# Binding a Clostridia PASTA domain with a helical minibinder

## The starting pose

The target is a PASTA domain-containing protein from Clostridia, possibly one domain of a longer chain. PASTA domains are small extracellular modules found in bacterial cell-wall enzymes and kinases.

Target sequence: MSEVLPYLEAQKDNVKEEDEKKDVEVPNIEGLTIEEAKKKLKKINLDLEIENEKDIVNTDIITRQIPKSGIKVKEGTKIMANV

The binder is a 94-residue helical minibinder.

Starting design: DEDLAEEFARIIAQFQEEAEAILRSPRGSKEKFRSLERIADSIAALIQVLENSPGLSEEEKEKLLDKLLRVARKVAKDLDEVEEELKEEEEEES

Computed backbone of the complex, before any changes:
């Protein structure tokens, strides 16, 4: 097991907020259609990122998101979603 | 600045390497899934660290977050694949 995660948790204590962007909590978008997820994220100023949009339709169902729901991120953060 | 960005780039590369090693390991699908979930948690933590780092320029943050997003995409695919393997194993046991 890598010790990277404990290192990253310790670094959070040393980070200072110098940015005017607000923190937002990542919502749960798993189980939503792409259309629903885009609307939900737009309301809180987050972006949805989906790989290979060429074969994807708005009714496809999101199976996985990263970061997971509950994580606080800055407005404008891209949320990765798989379908 | 530049040295810090390189350190984060190495951490991002480690996430990808670890995910690949987990998939190749002889572990059962349940343990693989849990290990990949820890990598996904590490990715989420690094997003927060990168977004709030005073030592990185906005250009450096954007480049690193783009790299991290690509790794996140791969890990998410790996999680979905391993989860499907778990479902098949559970069905065979019933």
């Amino acid at each position: 097991m890598s010790e990277v995660l404990p290192y990253l948790e310790a670094q959070k204590d040393n980070v200072k907020e110098e940015d005017e962007k607000k923190d937002v909590e990542v919502p749960n978008i798993e189980g939503l259609t792409i259309e629903e997820a885009k609307k939900k994220l737009k309301k809180i100023n987050l972006d949805l990122e989906i790989e290979n949009e060429k074969d994807i339709v708005n009714t496809d169902i999101i199976t996985r998101q990263i970061p997971k729901s509950g994580i606080k991120v800055k407005e404008g953060t891209k949320i990765m979603a798989n379908v | 600045d530049e040295d810090l960005a390189e350190e984060f780039a190495r951490i991002i590369a480690q996430f990808q390497e670890e995910a690949e090693a987990i998939l190749r390991s002889p572990r059962g699908s349940k343990e693989k899934f849990r290990s990949l979930e820890r990598i996904a948690d590490s990715i989420a933590a690094l997003i927060q660290v990168l977004e709030n780092s005073p030592g990185l320029s906005e250009e450096e943050k954007e480049k690193l977050l783009d790299k991290l997003l690509r790794v996140a995409r791969k890990v998410a695919k790996d999680l979905d694949e391993v989860e499907e393997e778990l479902k098949e194993e559970e069905e065979e046991e019933s």

No laboratory binding data stand behind this page: every structure and every effect described is a prediction.

The binder lays helices 2 and 3 across the target's strands and the loops between them. In the middle, binder residues A40, I43 and A72 pack on target I66, while A44 and I47 cover target P67. Polar contacts surround this greasy center. On helix 2, D41 pairs with K68, Q48 reaches the I71–K72 strand, and E51 holds K74 and T77. On helix 3, D66 pairs with K78, R73 and K77 face the acidic E49 and E51, and D80 and E83 face R64. Each variant below is compared with the baseline, the best design so far.

## Helix 3 by M80 and the end of helix 2

The A45Y + L69K variant changes one residue on each helix. A45, on helix 2, has no steady target contact; L69, on helix 3, packs on target E49, K78 and M80. The effect of A45Y and L69K on binding, judged against the baseline, is predicted to be a large reduction, so the baseline stays. The model finds no dependable pose, so no new contacts can be read. One possible reason is that tyrosine is much bulkier than alanine and disturbs the fold around it, but the share of each change is unknown.

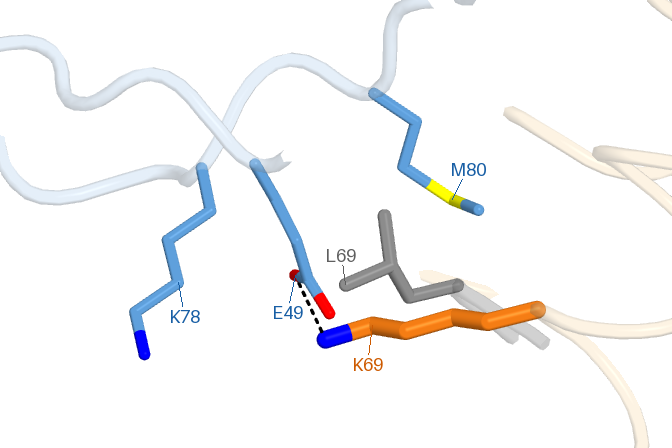
Close-up of L69K near target E49, K78 and M80, with the old side chain in gray, the new one in orange and the target in blue. Throughout, dashed lines are the polar contacts of just the one model drawn; the text counts only contacts that most of the models share.

The next variant carries N52M and P54H, where helix 2 runs out into a loop. N52 only grazes target K74, and P54 has no steady contact. As a result of the two changes, affinity is predicted to decrease plainly, and neither is kept. M52 now packs on target V15, H54 comes near V15 and K16, and E51 gains packing on T77. Meanwhile L69 loses E49 and M80. The new contacts at this end probably fail to repay those lost on helix 3.

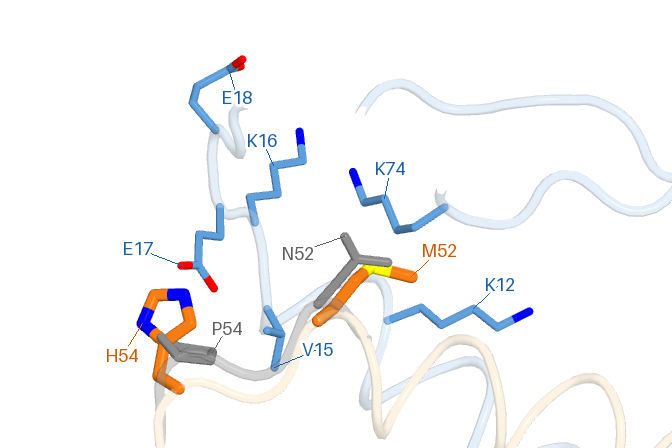
Close-up of N52M and P54H with target residues K12, V15, K16, E17, E18 and K74.

## Small residues over I66, and E51

The A40F + E51Y variant puts aromatic rings at two helix 2 positions. A40 packs on target I66. E51 packs on K74 and hydrogen-bonds to that residue's backbone and to T77. The complex between the target and this variant is predicted to bind far less tightly than the baseline, which is left unchanged. No trustworthy pose comes out. Crowding is a likely reason, since both rings are larger than the side chains they replace, though the two changes cannot be told apart.

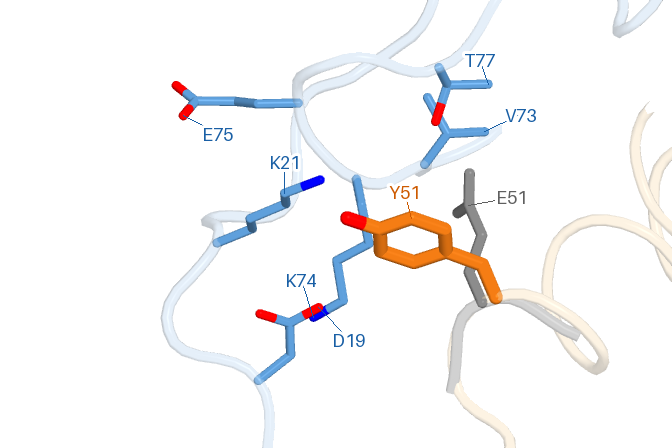
Close-up of E51Y, laid onto the earlier design's pose, with target residues D19, K21, V73, K74, E75 and T77.

The A72M + A76N variant moves to helix 3. A72 packs on I66, and A76 packs on R64 and M80. The effect of the pair on binding, judged against the baseline, is predicted to be a large reduction, and both alanines stay. The model does not settle on a pose. Asparagine's polar amide is perhaps a poor partner for greasy M80, but the longer methionine may matter as much.

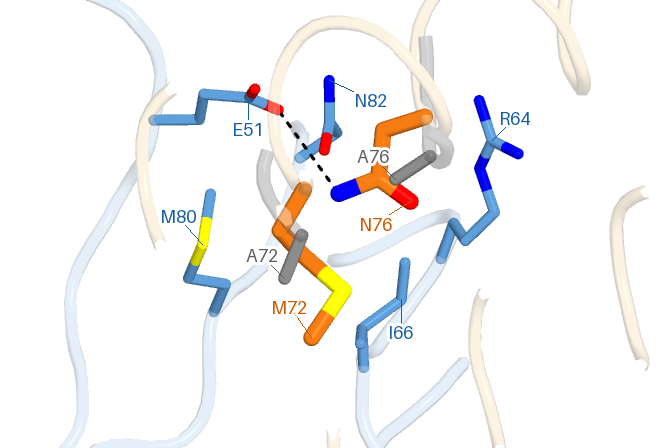
Close-up of A72M and A76N with target residues E51, R64, I66, M80 and N82.

## The R64 edge and helix 1

The F33E + E83Q variant touches both helices near target R64. F33, on helix 2, only grazes R64, while E83, on helix 3, forms a salt bridge with it. As a result of the two changes, affinity is predicted to drop sharply, so neither is carried forward. The new pose is too uncertain to read. Glutamine has no charge to pair with R64, which may explain part of the loss; F33E could account for the rest.

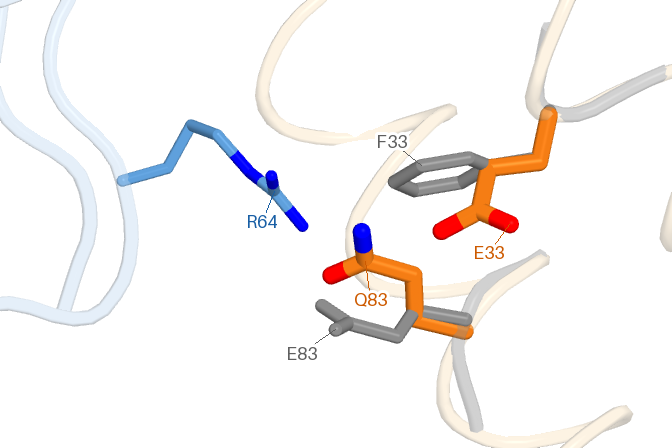
Close-up of F33E and E83Q, laid onto the earlier design's pose, with target R64.

The F15Y + K30R variant makes two conservative changes, at F15 on helix 1 and K30 on helix 2. Neither old residue has a steady target contact. The complex between the target and this variant is nevertheless predicted to bind far less tightly than the baseline, which remains in place. The pose is again unreliable, and the contacts offer no explanation for so large a fall.

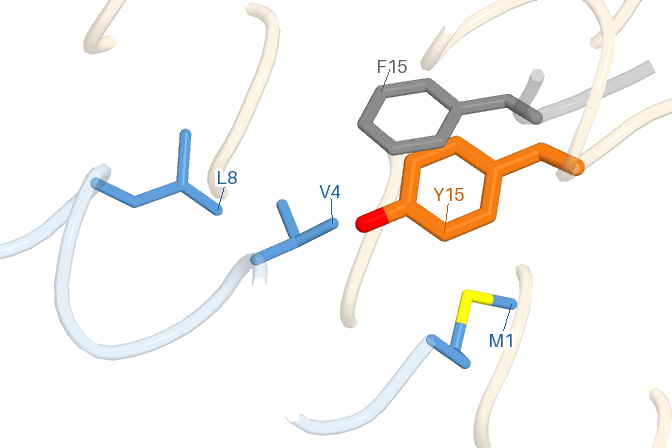
Close-up of F15Y with target residues M1, V4 and L8.

## From K68 across to M80

The E37D + A76V variant shortens an acid on helix 2 and enlarges a small residue on helix 3. E37 has no steady target contact; A76 packs on target R64 and M80. The effect of E37D and A76V on binding, judged against the baseline, is predicted to be a large improvement, and the variant becomes the new baseline. D37 forms a salt bridge with K68. V76 keeps R64 and M80 and adds I66 and N82, while neighboring V75 also reaches I66. The D66 salt bridge with K78 is lost. Valine's extra greasy surface and the new charge pair both plausibly help, but their shares are not separated.

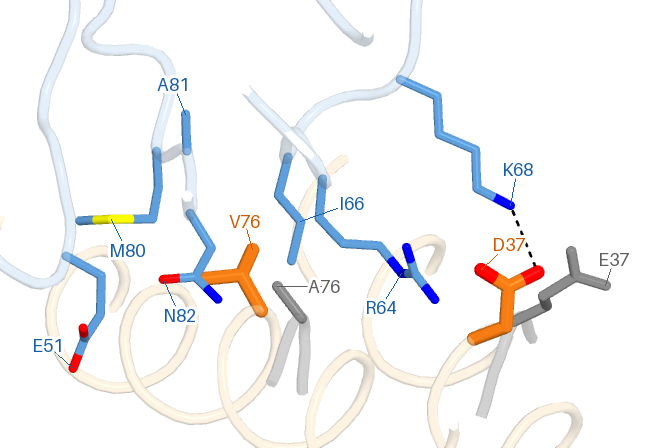
Close-up of E37D and A76V with target residues E51, R64, I66, K68, M80, A81 and N82.

## E51 over K74 and T77

The E51T + E83Y variant starts from that new baseline. E51 still packs on K74 and hydrogen-bonds to its backbone and to T77, and E83 still pairs with R64. As a result of the two changes, affinity is predicted to fall by a large margin, so both glutamates stay. T51 keeps only the packing on K74, and Y83 hardly meets R64. I43 also lets go of I66, and V76 of M80. Shorter threonine probably cannot make E51's hydrogen bonds, while tyrosine has no charge for R64.

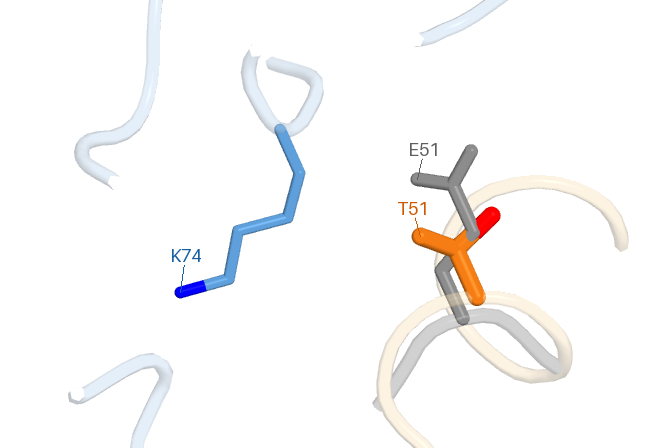
Close-up of E51T, with the old binder laid onto the new pose, and target K74.

The E51N + L69A variant returns to position 51 and pairs it with helix 3. E51 has the contacts just described, and L69 now packs on target K78 and M80. The complex between the target and this variant is predicted to bind about as tightly as the baseline, which is kept. N51 still packs on K74 and hydrogen-bonds to T77, but loses the bond to the K74 backbone. A69 keeps only M80. Elsewhere D66 regains K78, R73 packs on E49, and V76 trades M80 for Q65. These gains and losses may roughly cancel.

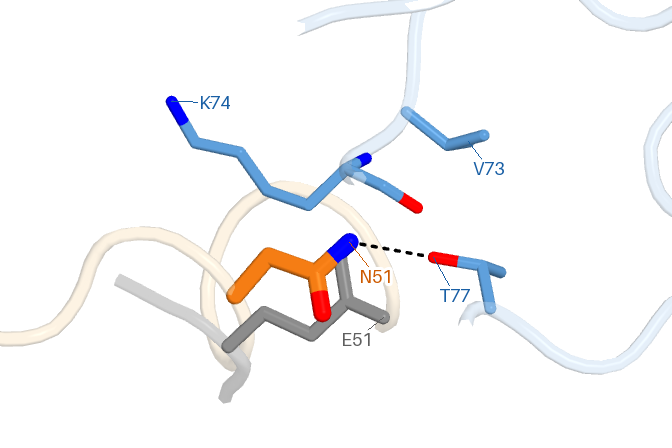
Close-up of E51N with target residues V73, K74 and T77.

The A44E + E51R variant changes two helix 2 positions. A44 packs on target P67, and E51 holds K74 and T77 as before. The effect of the pair on binding, judged against the baseline, is predicted to be a large reduction, and the baseline does not move. No pose can be relied on. Arginine would bring positive charge close to K74, a likely source of repulsion, though a charged glutamate over P67 may also hurt.

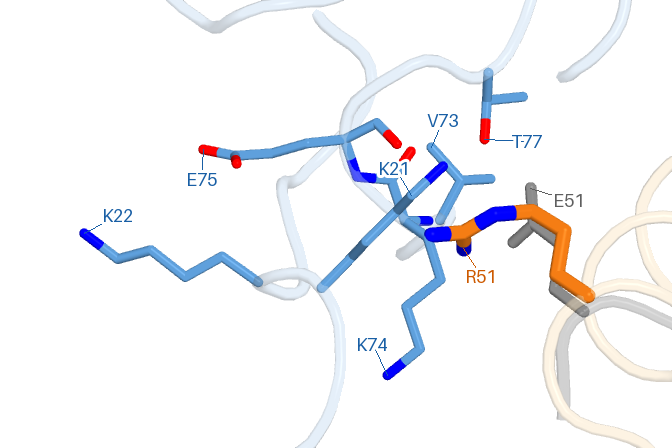
Close-up of E51R, laid onto the earlier design's pose, with target residues K21, K22, V73, K74, E75 and T77.

## P67, the I71 strand and the R64 pocket

The I47F + D80S variant changes one residue on each helix. I47 packs on target P67. D80 hydrogen-bonds to T63 and N82 and forms a salt bridge with R64. As a result of I47F and D80S, affinity is predicted to decrease strongly, and both old residues remain. The model gives no firm pose. Serine carries no charge for R64, a plausible part of the loss, while the effect of the bulkier phenylalanine stays unresolved.

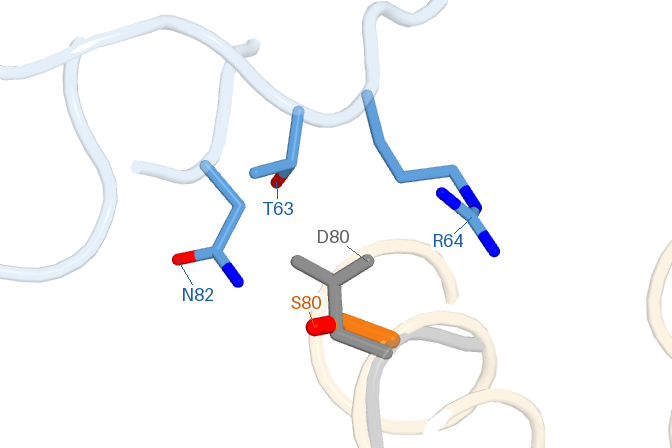
Close-up of D80S, laid onto the earlier design's pose, with target residues T63, R64 and N82.

The Q48F + E83R variant also spans both helices. Q48 packs on target I71 and hydrogen-bonds to the backbone of K72; E83 pairs with R64. The complex between the target and this variant is predicted to bind far less tightly than the baseline, so neither change is kept. Its pose is not dependable. Phenylalanine's side chain cannot hydrogen-bond to K72, and arginine would meet R64 with like charge; either could contribute.

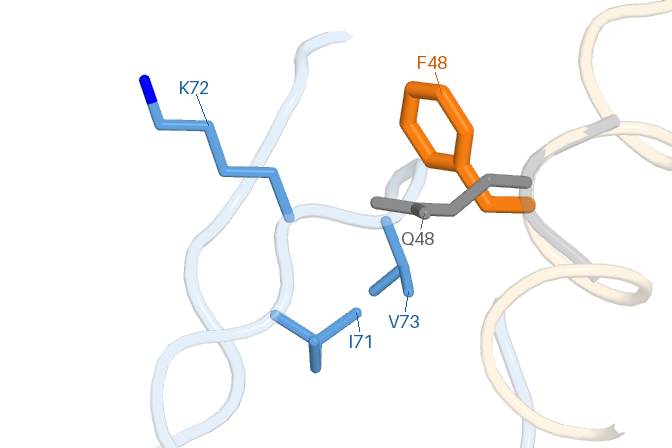
Close-up of Q48F, laid onto the earlier design's pose, with target residues I71, K72 and V73.

## Helix 3 beside E49, and the K68 contact

The E59R + L69A variant lies entirely on helix 3. E59 has no steady target contact, and L69 packs on target K78 and M80. The effect of the two changes on binding, judged against the baseline, is predicted to be a plain improvement, and both enter the new baseline. R59 still touches nothing on the target, and A69 keeps only M80. D66 regains its salt bridge with K78, R73 packs on E49, and V76 swaps M80 for Q65. The same shifts accompany L69A in the E51N variant, which is merely neutral, so contacts alone do not show what E59R adds.

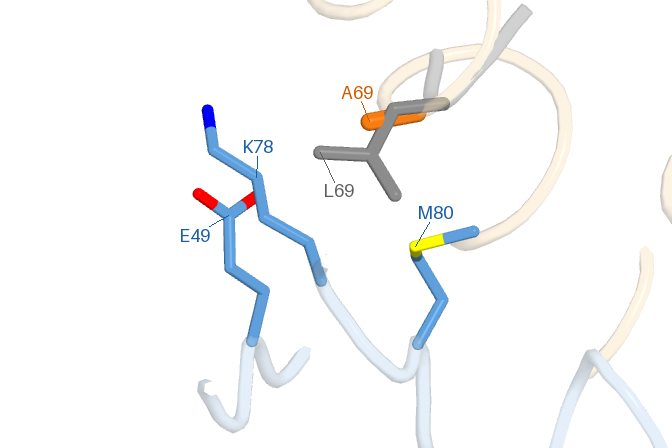
Close-up of L69A with target residues E49, K78 and M80.

The D37E + L79F variant starts from this updated baseline. D37 forms a salt bridge with target K68, and L79 packs on R64. As a result of the two changes, affinity is predicted to fall heavily, and the baseline holds. E37 has no steady contact, while F79 still packs on R64. V76 loses Q65, and D80 loses its salt bridge with R64. The larger phenylalanine may push its neighbors out of place, but the lost K68 pair could count as well.

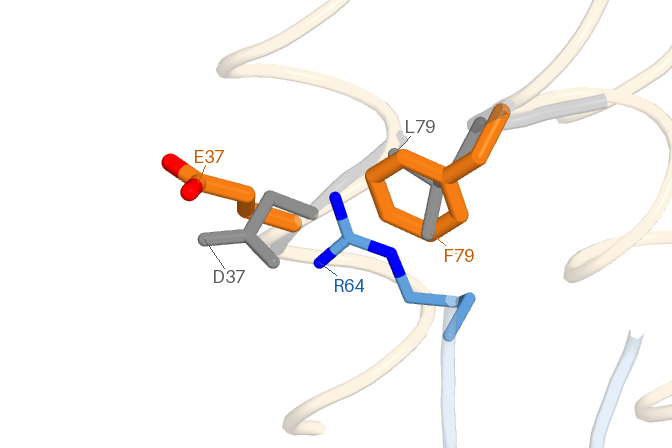
Close-up of D37E and L79F, with the old binder laid onto the new pose, and target R64.

The E51Q + A69R variant combines a swap of acid for amide with a long, charged side chain. E51 holds K74 and T77, and A69 packs on M80. The complex between the target and this variant is predicted to bind about as tightly as the baseline, which is retained. Q51 keeps every contact of E51. R69 forms a salt bridge with E49 and packs on K78 and M80, but D66 loses K78. One charge pair gained for one lost may explain the even result.

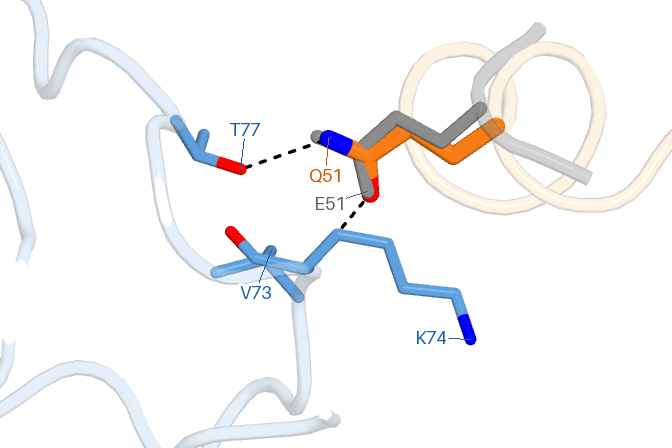
Close-up of E51Q with target residues V73, K74 and T77.

## Back to I66 and R64

The F33M + A40K variant changes two helix 2 residues. F33 now packs on target R64, and A40 packs on I66. The effect of F33M and A40K on binding, judged against the baseline, is predicted to be a large reduction, and neither is adopted. The pose cannot be trusted. Lysine is long and charged where small alanine meets greasy I66, a likely mismatch, although losing the aromatic ring at F33 may add to it.

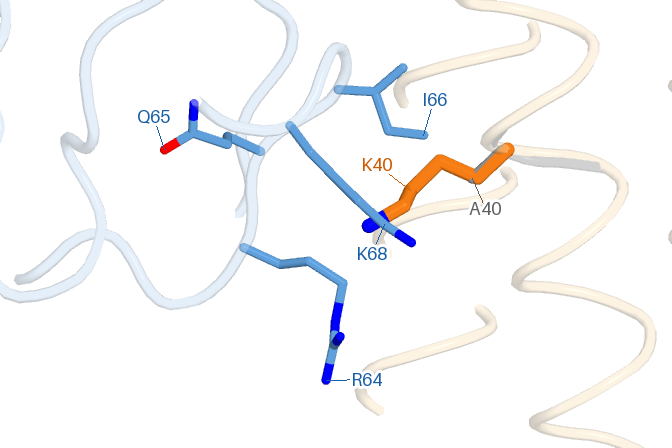
Close-up of A40K, laid onto the earlier design's pose, with target residues R64, Q65, I66 and K68.

The D80N + E83F variant removes two acids from helix 3. D80 hydrogen-bonds to target T63 and N82 and pairs with R64, which E83 also pairs with. As a result of the two changes, affinity is predicted to decrease plainly, so the acids stay. N80 hydrogen-bonds to T63, R64 and N82 and packs on the last two. F83 hardly meets R64, and V76 loses Q65. Without either negative charge, R64 is probably held less well.

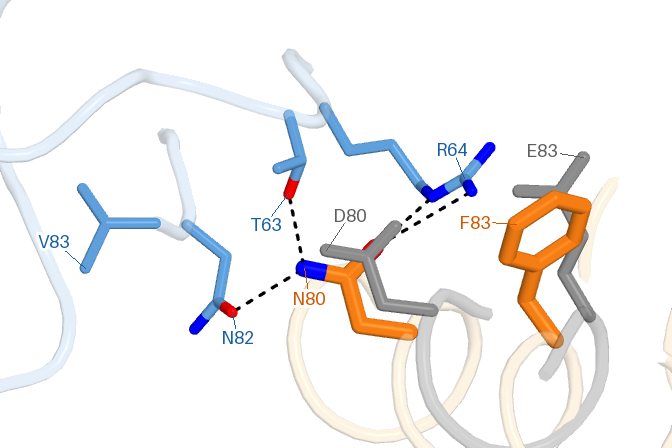
Close-up of D80N and E83F with target residues T63, R64, N82 and V83.

The K77E + E83F variant reverses one charge and removes another. K77 forms a salt bridge with target E53, and E83 pairs with R64. The complex between the target and this variant is predicted to bind far less tightly than the baseline, which stands. No clear pose emerges. Glutamate at 77 would face E53 with like charge, a probable source of repulsion, while E83F takes a partner from R64.

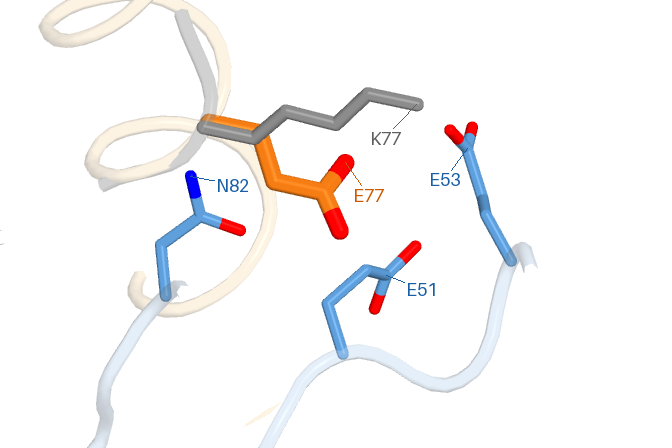
Close-up of K77E, laid onto the earlier design's pose, with target residues E51, E53 and N82.

## The assembled interface

The best design overall is the last baseline, carrying E37D, E59R, L69A and A76V. Its predicted gain over the starting design is large.

Final design: DEDLAEEFARIIAQFQEEAEAILRSPRGSKEKFRSLDRIADSIAALIQVLENSPGLSEREKEKLLDKLARVARKVVKDLDEVEEELKEEEEEES

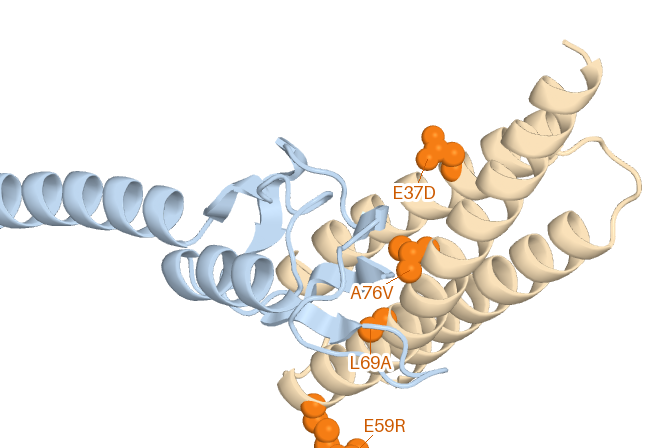
The whole final complex, with the target in pale blue, the binder in pale orange and the side chains that differ from the start as orange spheres.

## What this target wants from a binder

The predictions favor a compact, greasy center over I66 and P67. A40, I43, A72, V75 and V76 pack on I66, while A44 and I47 cover P67. Small residues look best at 40, 44 and 72: every larger or charged replacement tried there falls badly, though always beside a second change. Position 76 appears to suit valine, whose gain comes together with E37D, whereas asparagine does poorly alongside A72M.

Around that center, charge should oppose charge. R64 seems to want the acids D80 and E83, and every replacement tried at either position is part of a weaker variant. K68 is met by D41 and D37; at 37 the shorter acid makes the contact and glutamate does not. K77 and R73 supply positive charge to E53 and to E49 and E51, and an acid at 77 is best avoided.

Over K74 and T77, position 51 calls for a side chain that can hydrogen-bond. Glutamate, glutamine and asparagine all appear workable, while threonine, tyrosine and arginine occur only in much weaker variants. Q48 is worth keeping for its bond to the K72 backbone. Position 69 is more forgiving: alanine and arginine are both tolerated, and lysine fails only in company with A45Y.

Finally, the predictions advise caution away from the contact surface. F15Y with K30R is costly and E59R is part of a gain, yet none of these residues steadily touches the target.